Mutating an antibody Fv against a DUF4314 protein

The starting design is an antibody Fv that sits across strands and loops of its target, a DUF4314 domain-containing protein from Actinomycetota. The structures here are computed rather than measured, so every effect on binding is a prediction.

Target: MDAQGARLLAARIRAGVSIGMRIELVGDAGEDTGLCAGDRGVVDQIDDRGHVVVNWDRGFVHEIDPERTPFRPLAA

Starting design: VH: QVQLVQSGAEVKKPGASVKVSCKAFGYTFTNYAIHWVRQAPGQGLEWVGWILPSSGATRYAQKFQGRVTMTRDTSISTAYMELSRLRSDDTAVYYCARAWSFTGLQQLDYWGQGTMVTVSS VL: DIQMTQSPSSVSASVGDRVTIACQASQSIRNWLNWYQQRPGKAPQLLIYKAKKLQSGVPSRFSGSGSGTDFTLTINSLQPEDFATYYCQQAWEAPLTFGGGTKLEIK

Predicted starting complex, target first:
Amino acid sequence: MDAQGARLLAARIRAGVSIGMRIELVGDAGEDTGLCAGDRGVVDQIDDRGHVVVNWDRGFVHEIDPERTPFRPLAA
Amino acid sequence: QVQLVQSGAEVKKPGASVKVSCKAFGYTFTNYAIHWVRQAPGQGLEWVGWILPSSGATRYAQKFQGRVTMTRDTSISTAYMELSRLRSDDTAVYYCARAWSFTGLQQLDYWGQGTMVTVSS
Amino acid sequence: DIQMTQSPSSVSASVGDRVTIACQASQSIRNWLNWYQQRPGKAPQLLIYKAKKLQSGVPSRFSGSGSGTDFTLTINSLQPEDFATYYCQQAWEAPLTFGGGTKLEIK
Repeated sequence: MDAQGARLLAARIRAGVSIGMRIELVGDAGEDTGLCAGDRGVVDQIDDRGHVVVNWDRGFVHEIDPERTPFRPLAA
Repeated sequence: QVQLVQSGAEVKKPGASVKVSCKAFGYTFTNYAIHWVRQAPGQGLEWVGWILPSSGATRYAQKFQGRVTMTRDTSISTAYMELSRLRSDDTAVYYCARAWSFTGLQQLDYWGQGTMVTVSS
Repeated sequence: DIQMTQSPSSVSASVGDRVTIACQASQSIRNWLNWYQQRPGKAPQLLIYKAKKLQSGVPSRFSGSGSGTDFTLTINSLQPEDFATYYCQQAWEAPLTFGGGTKLEIK
């Protein structure tokens, strides 16, 4: 994906996901992340690739690819 | 090529504060978390906390909550750790270390040379 | 908090020996276990991550094994530069916690 395509994707993701939003993983985020369905966190930022960087309740920051890892917003 | 360079040794009296710097070279500073880990003389390693340079988000070990502040200046690729109300048992070498990826819980693949902080009455 | 217990706390060995160091977590950390080497007067250096993966530039005489709560670092055919202190570290959750260390001394 070229830089312009990445910026457009990131802008679309930012329209649907806000910094400070509380989320819960619906599916596993891959073996290399240690994140599983049910993990909860607060969105810290959305990077230029459209990945969602989350401050997870388990105490670390890790990004997810919203196109590959399903999640849902949580009520405040 | 990746290198973390820390500020020099400090000698402090109880009750003072210390601010240690950690300047990053050879990689994109905002893409990796910086952890702080300390080691008292002859002792093991103790995690102090992390900072995410891109957003400034932090997390501290509970024993340091209220006494430690981690900050960064992205324009000079530098992270800082300030520890206040120093006690003699804060005497230690303080290391900064980079997490391998954007996340803060992977492995700490590059470490600074350490900064000795001595707190003596 | 996850407590990490290392054993032995020290071991004396000779160049050429095989040494095994154990690390136990107080709860499952799956494979989120790292090993570090610290030579006297130096910063720690990453040896192994995710229990079994060798960091770039680390000699193949180092290997890691285990999952869940029980992990092992093995050094085959000790070399003079291997006399150091070794730490395990869990990366499953904050606060990050380290084992108490294993000092490997020359016999």

Antibody residues carry H: or L: for the heavy or light chain and are numbered sequentially along each; unprefixed residues belong to the target.

In CDR-H2, H:Trp50 and H:Leu52 meet Val61, while H:Ser54, H:Ser55 and H:Arg59 hydrogen-bond to Gln45, Asp44 and Asn55, respectively. CDR-H3 reaches Phe60 and Glu63. The light chain covers Asp32 to Gly34, and its CDR-L3 holds the Arg58 backbone.

The first design is H:Trp50Lys + H:Arg59Trp. The original tryptophan lies against Asn55, Phe60 and Val61 and hydrogen-bonds to the Gly59 backbone; the arginine bonds to Asn55 and the Trp56 backbone. For this variant, we'd expect binding to be far weaker than that of the start, which remains the running best. No reliable pose emerges. Losing both an aromatic surface and several hydrogen bonds is a plausible cause, though neither mutation can be singled out.

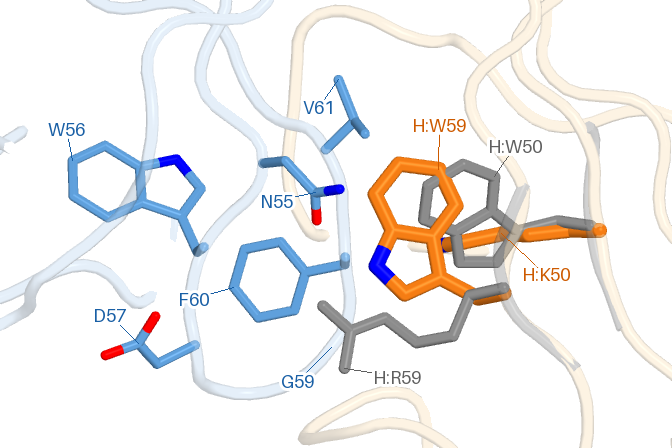
H:Trp50Lys + H:Arg59Trp is overlaid on the earlier pose near Asn55, Phe60 and Val61, with old side chains gray, new ones orange and target residues blue. Here and below, any dashes link polar atoms that lie close in one sampled model; a bond that most other predictions lack is treated as absent in the text.

H:Leu105Ile changes a CDR-H3 residue that rests on Phe60. It probably makes little difference to binding and is not kept. Isoleucine has no lasting target contact, suggesting that the leucine's contribution is small.

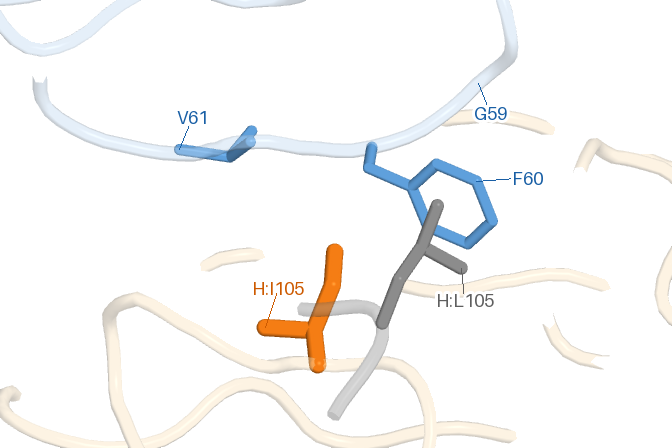
H:Leu105Ile is shown with Gly59, Phe60 and Val61.

L:Leu96Phe replaces a CDR-L3 leucine that makes no consistent contact with the target. Introducing it raises predicted affinity, and this design becomes the running best. The ring meets Gly59 and Phe60, and H:Trp50 now also packs against Gly59. Glycine has no side chain, so it likely leaves room for a flat ring to approach.

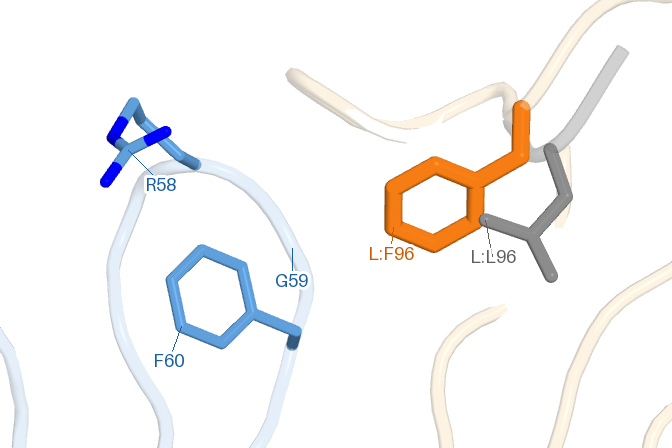
L:Leu96Phe is shown with Arg58, Gly59 and Phe60.

Nearby, L:Ala94Tyr alters a residue that touches Gly59 and shares a backbone hydrogen bond with Arg58. Carrying it, the binder is predicted to bind far worse than the running best. It cannot be placed with confidence, perhaps because such closely paired backbones leave no space for tyrosine.

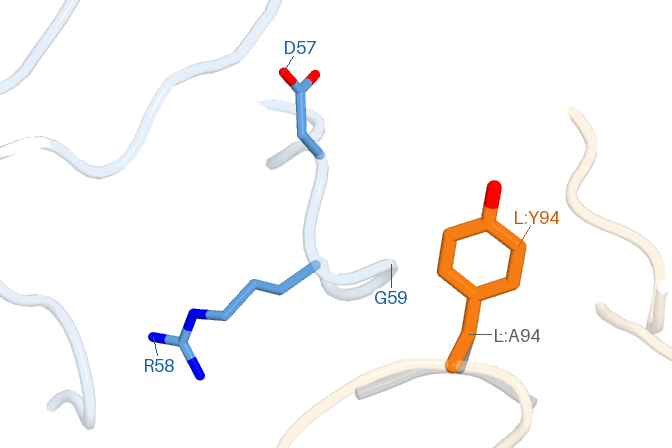
L:Ala94Tyr is shown with Asp57, Arg58 and Gly59.

L:Phe96Thr exchanges the ring lying on Gly59 and Phe60 for a small polar side chain. We'd expect this variant to bind more weakly than the running best. Threonine keeps neither contact. Like leucine, it seems unable to fill the space, so phenylalanine stays.

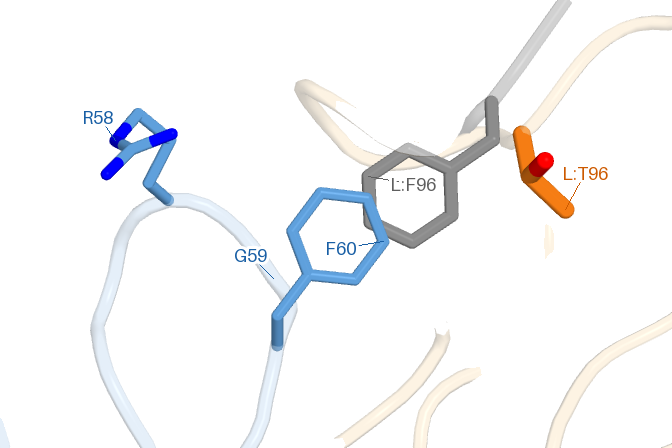
L:Phe96Thr is shown with Arg58, Gly59 and Phe60.

H:Ser55Asn replaces the CDR-H2 serine that hydrogen-bonds to Asp44. The mutation probably impairs binding severely and is dropped. There is no dependable pose to inspect, but the bond may require the short reach of a hydroxyl, which a longer amide cannot reproduce.

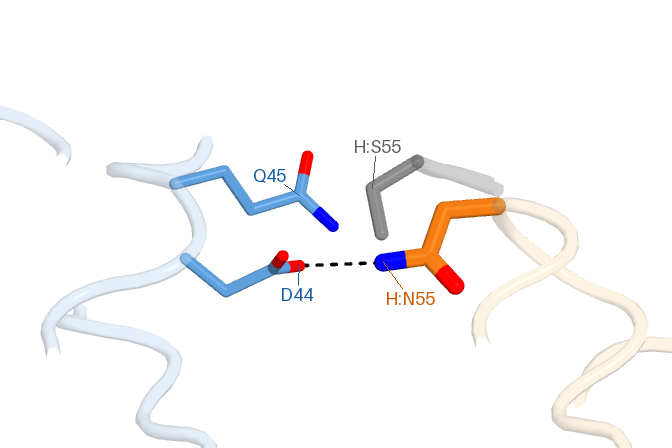
H:Ser55Asn is shown with Asp44 and Gln45.

L:Arg30Met removes the charge from a CDR-L1 residue that only grazes Cys36. Introducing it sharply lowers predicted affinity, so arginine stays. The variant has no convincing pose, and that one faint contact does not explain so large a loss.

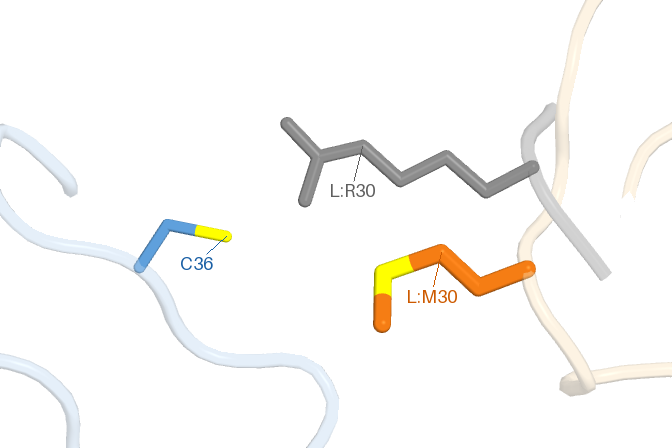
L:Arg30Met is shown with Cys36.

H:Ala33Ile + H:Ala57Leu enlarges two alanines: the first, in CDR-H1, has no stable target contact, and the second, in CDR-H2, just brushes Asp44. With both, the binder is expected to bind better than the running best, and takes its place. H:Ile33 reaches Val61 and H:Leu57 lies along Asp44 and Asn55, although H:Gln106 loses its packing against Phe60. The larger side chains plausibly fill gaps, but the credit belongs to the pair.

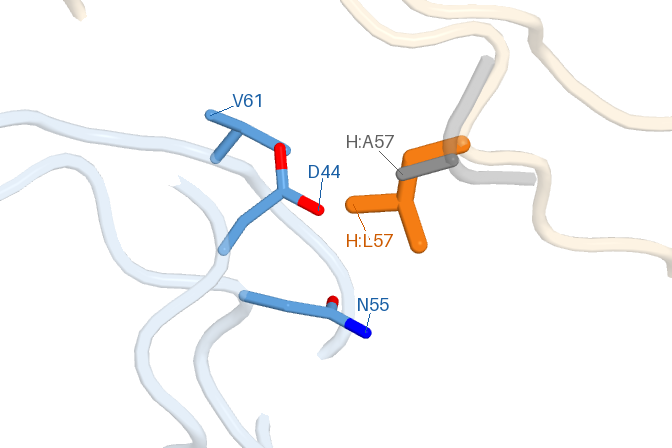
H:Ala57Leu is shown with Asp44, Asn55 and Val61.

H:Gln106Arg changes that CDR-H3 glutamine, now only in marginal contact with Phe60. For this variant, we'd expect stronger binding than the running best's, and it is carried forward. Arginine packs against Phe60 and hydrogen-bonds to the Thr33 backbone. Elsewhere, H:Phe102 trades a backbone hydrogen bond to His62 for one to Glu63, L:Trp92 gains contact with Gly34, and L:Lys50 loses its salt bridge to Asp32. The gains apparently outweigh both the losses and the new positive charge close to Arg58.

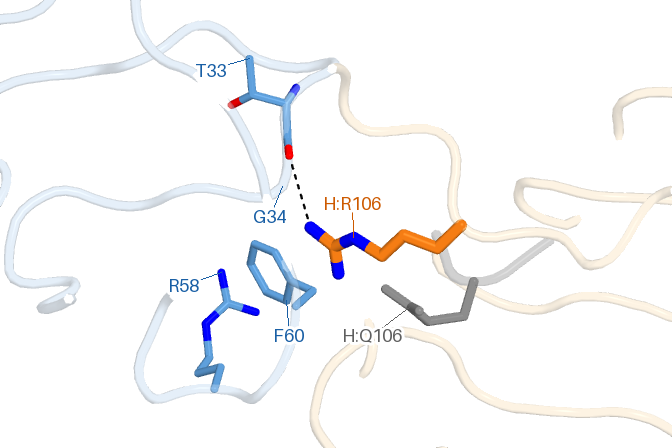
H:Gln106Arg is shown with Thr33, Arg58 and Phe60.

H:Ser101Thr adds a methyl group to a CDR-H3 serine that skims Val61. It probably leaves binding about the same and is not adopted. Threonine does pack against Val61, but the added surface may be too small to matter.

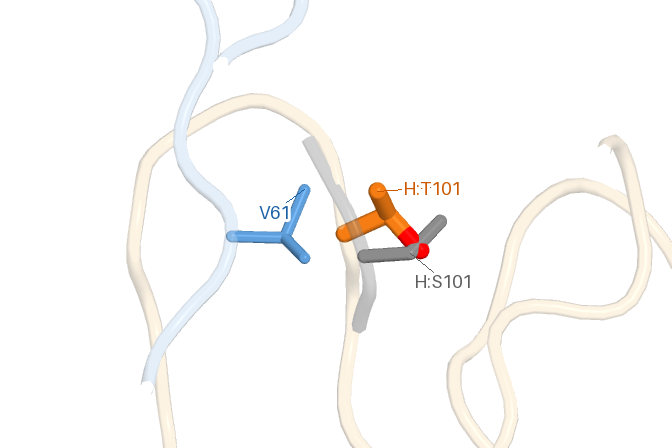
H:Ser101Thr is shown with Val61.

Next door, H:Phe102Pro replaces a residue that rests on Val53 and Glu63 and pairs with the Glu63 backbone. Introducing it roughly preserves predicted affinity, leaving the running best unchanged. Proline loses the packing but keeps the backbone bond, and H:Thr103 gains a backbone bond to His62. Either the ring matters little or the new bond compensates.

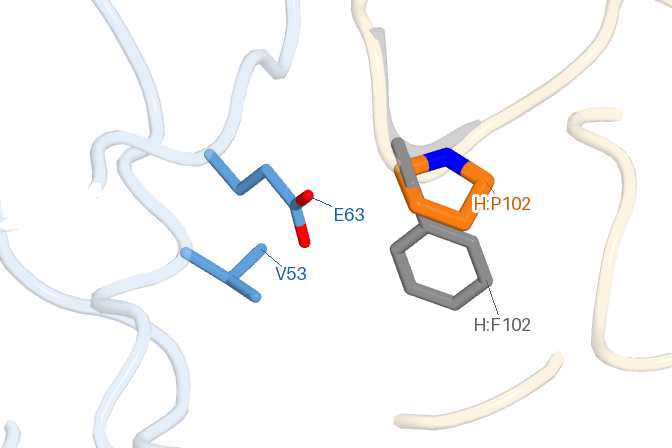
H:Phe102Pro is shown with Val53 and Glu63.

H:Leu57Val shortens the side chain lying along Asp44 and Asn55. Carrying it, the binder is expected to bind like the running best, which keeps leucine. Valine touches only Asp44, so the reach to Asn55 appears dispensable.

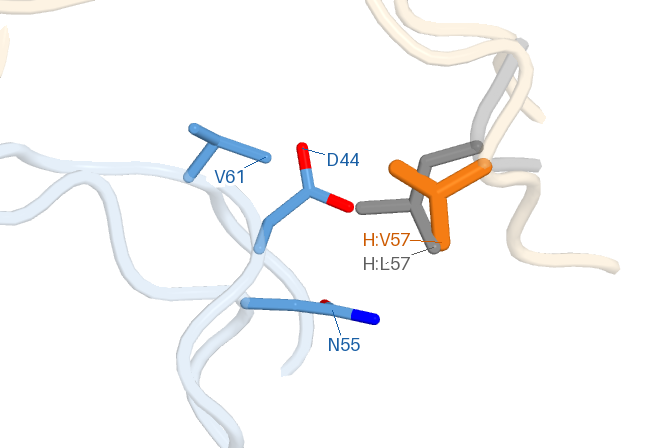
H:Leu57Val is shown with Asp44, Asn55 and Val61.

H:Phe102Thr + L:Trp92His changes the phenylalanine on Val53 and Glu63 together with a CDR-L3 tryptophan covering Gly34, Cys36 and Arg58. We'd expect weaker binding than the running best's, and the pair is set aside. Both positions keep their backbone bonds but lose their packing; histidine adds a hydrogen bond to Arg58, and H:Thr103 adds one to His62. Since proline is tolerated at H:102, the lost tryptophan is the likelier cause, though it is not tested alone.

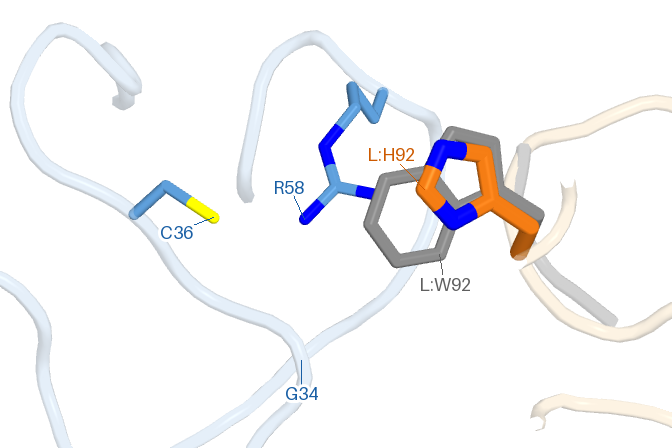
L:Trp92His is shown with Gly34, Cys36 and Arg58.

H:Ile33Trp + L:Ala94Asn enlarges the isoleucine on Val61 and the alanine beside Arg58 and Gly59. The pair probably impairs binding greatly and is not kept. No trustworthy pose results. Crowding at L:94 would agree with the tyrosine design, but the tryptophan could equally be responsible.

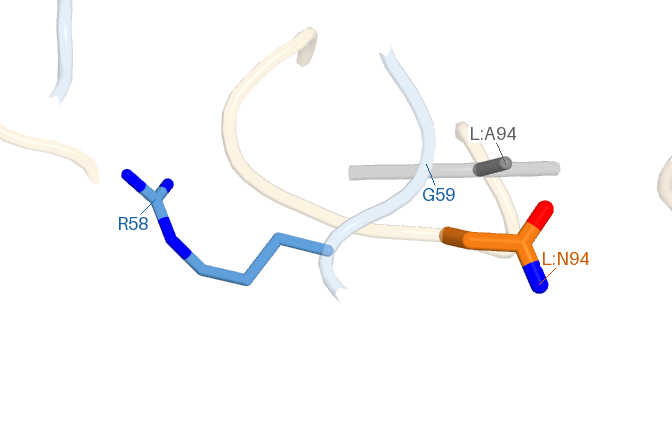
L:Ala94Asn is shown with Arg58 and Gly59.

H:Thr103Gln lengthens a CDR-H3 residue in light contact with His62. Introducing it keeps predicted affinity about level, so threonine stays. Glutamine makes a backbone hydrogen bond to Glu63 while H:Phe102 loses its own, which looks like an even exchange.

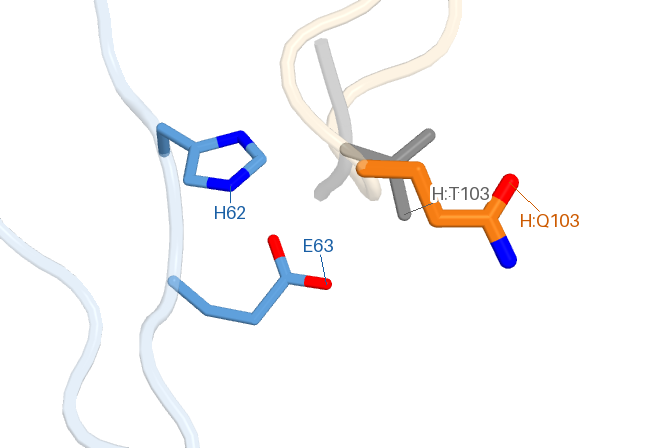
H:Thr103Gln is shown with His62 and Glu63.

The best design overall carries H:Ala33Ile + H:Ala57Leu + H:Gln106Arg + L:Leu96Phe. Its interface is modeled with confidence, and it is predicted to bind far better than the start.

Final design: VH: QVQLVQSGAEVKKPGASVKVSCKAFGYTFTNYIIHWVRQAPGQGLEWVGWILPSSGLTRYAQKFQGRVTMTRDTSISTAYMELSRLRSDDTAVYYCARAWSFTGLRQLDYWGQGTMVTVSS VL: DIQMTQSPSSVSASVGDRVTIACQASQSIRNWLNWYQQRPGKAPQLLIYKAKKLQSGVPSRFSGSGSGTDFTLTINSLQPEDFATYYCQQAWEAPFTFGGGTKLEIK

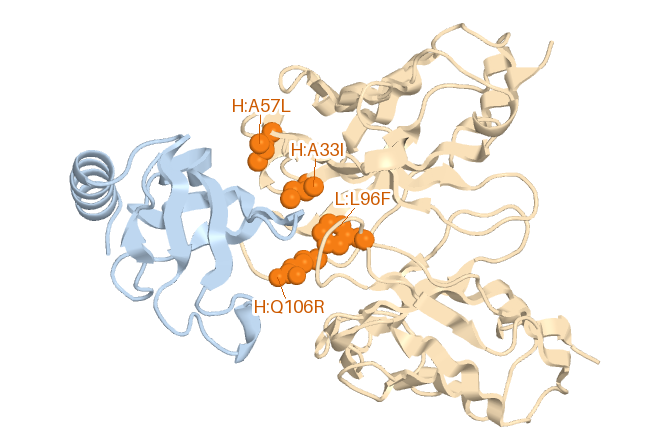
The final complex shows the target in pale blue and the binder in pale orange, with side chains that differ from the start as orange spheres.

For this target, the predictions favor close packing around Gly59, Phe60 and Val61: an aromatic ring at L:96, and an arginine at H:106 that also reaches the Thr33 backbone. They favor medium aliphatic side chains at H:33 and H:57, taken together, over Val61 and Asp44. They also support retaining the H:Trp50 and H:Arg59 pair, serine at H:55, a small residue at L:94, arginine at L:30 and probably tryptophan at L:92. Positions H:101, H:102, H:103 and H:105 tolerate the single mutations tried. The changes they disfavor include bulk beside the Arg58 backbone, an amide in place of the serine at Asp44, and a small polar residue at L:96.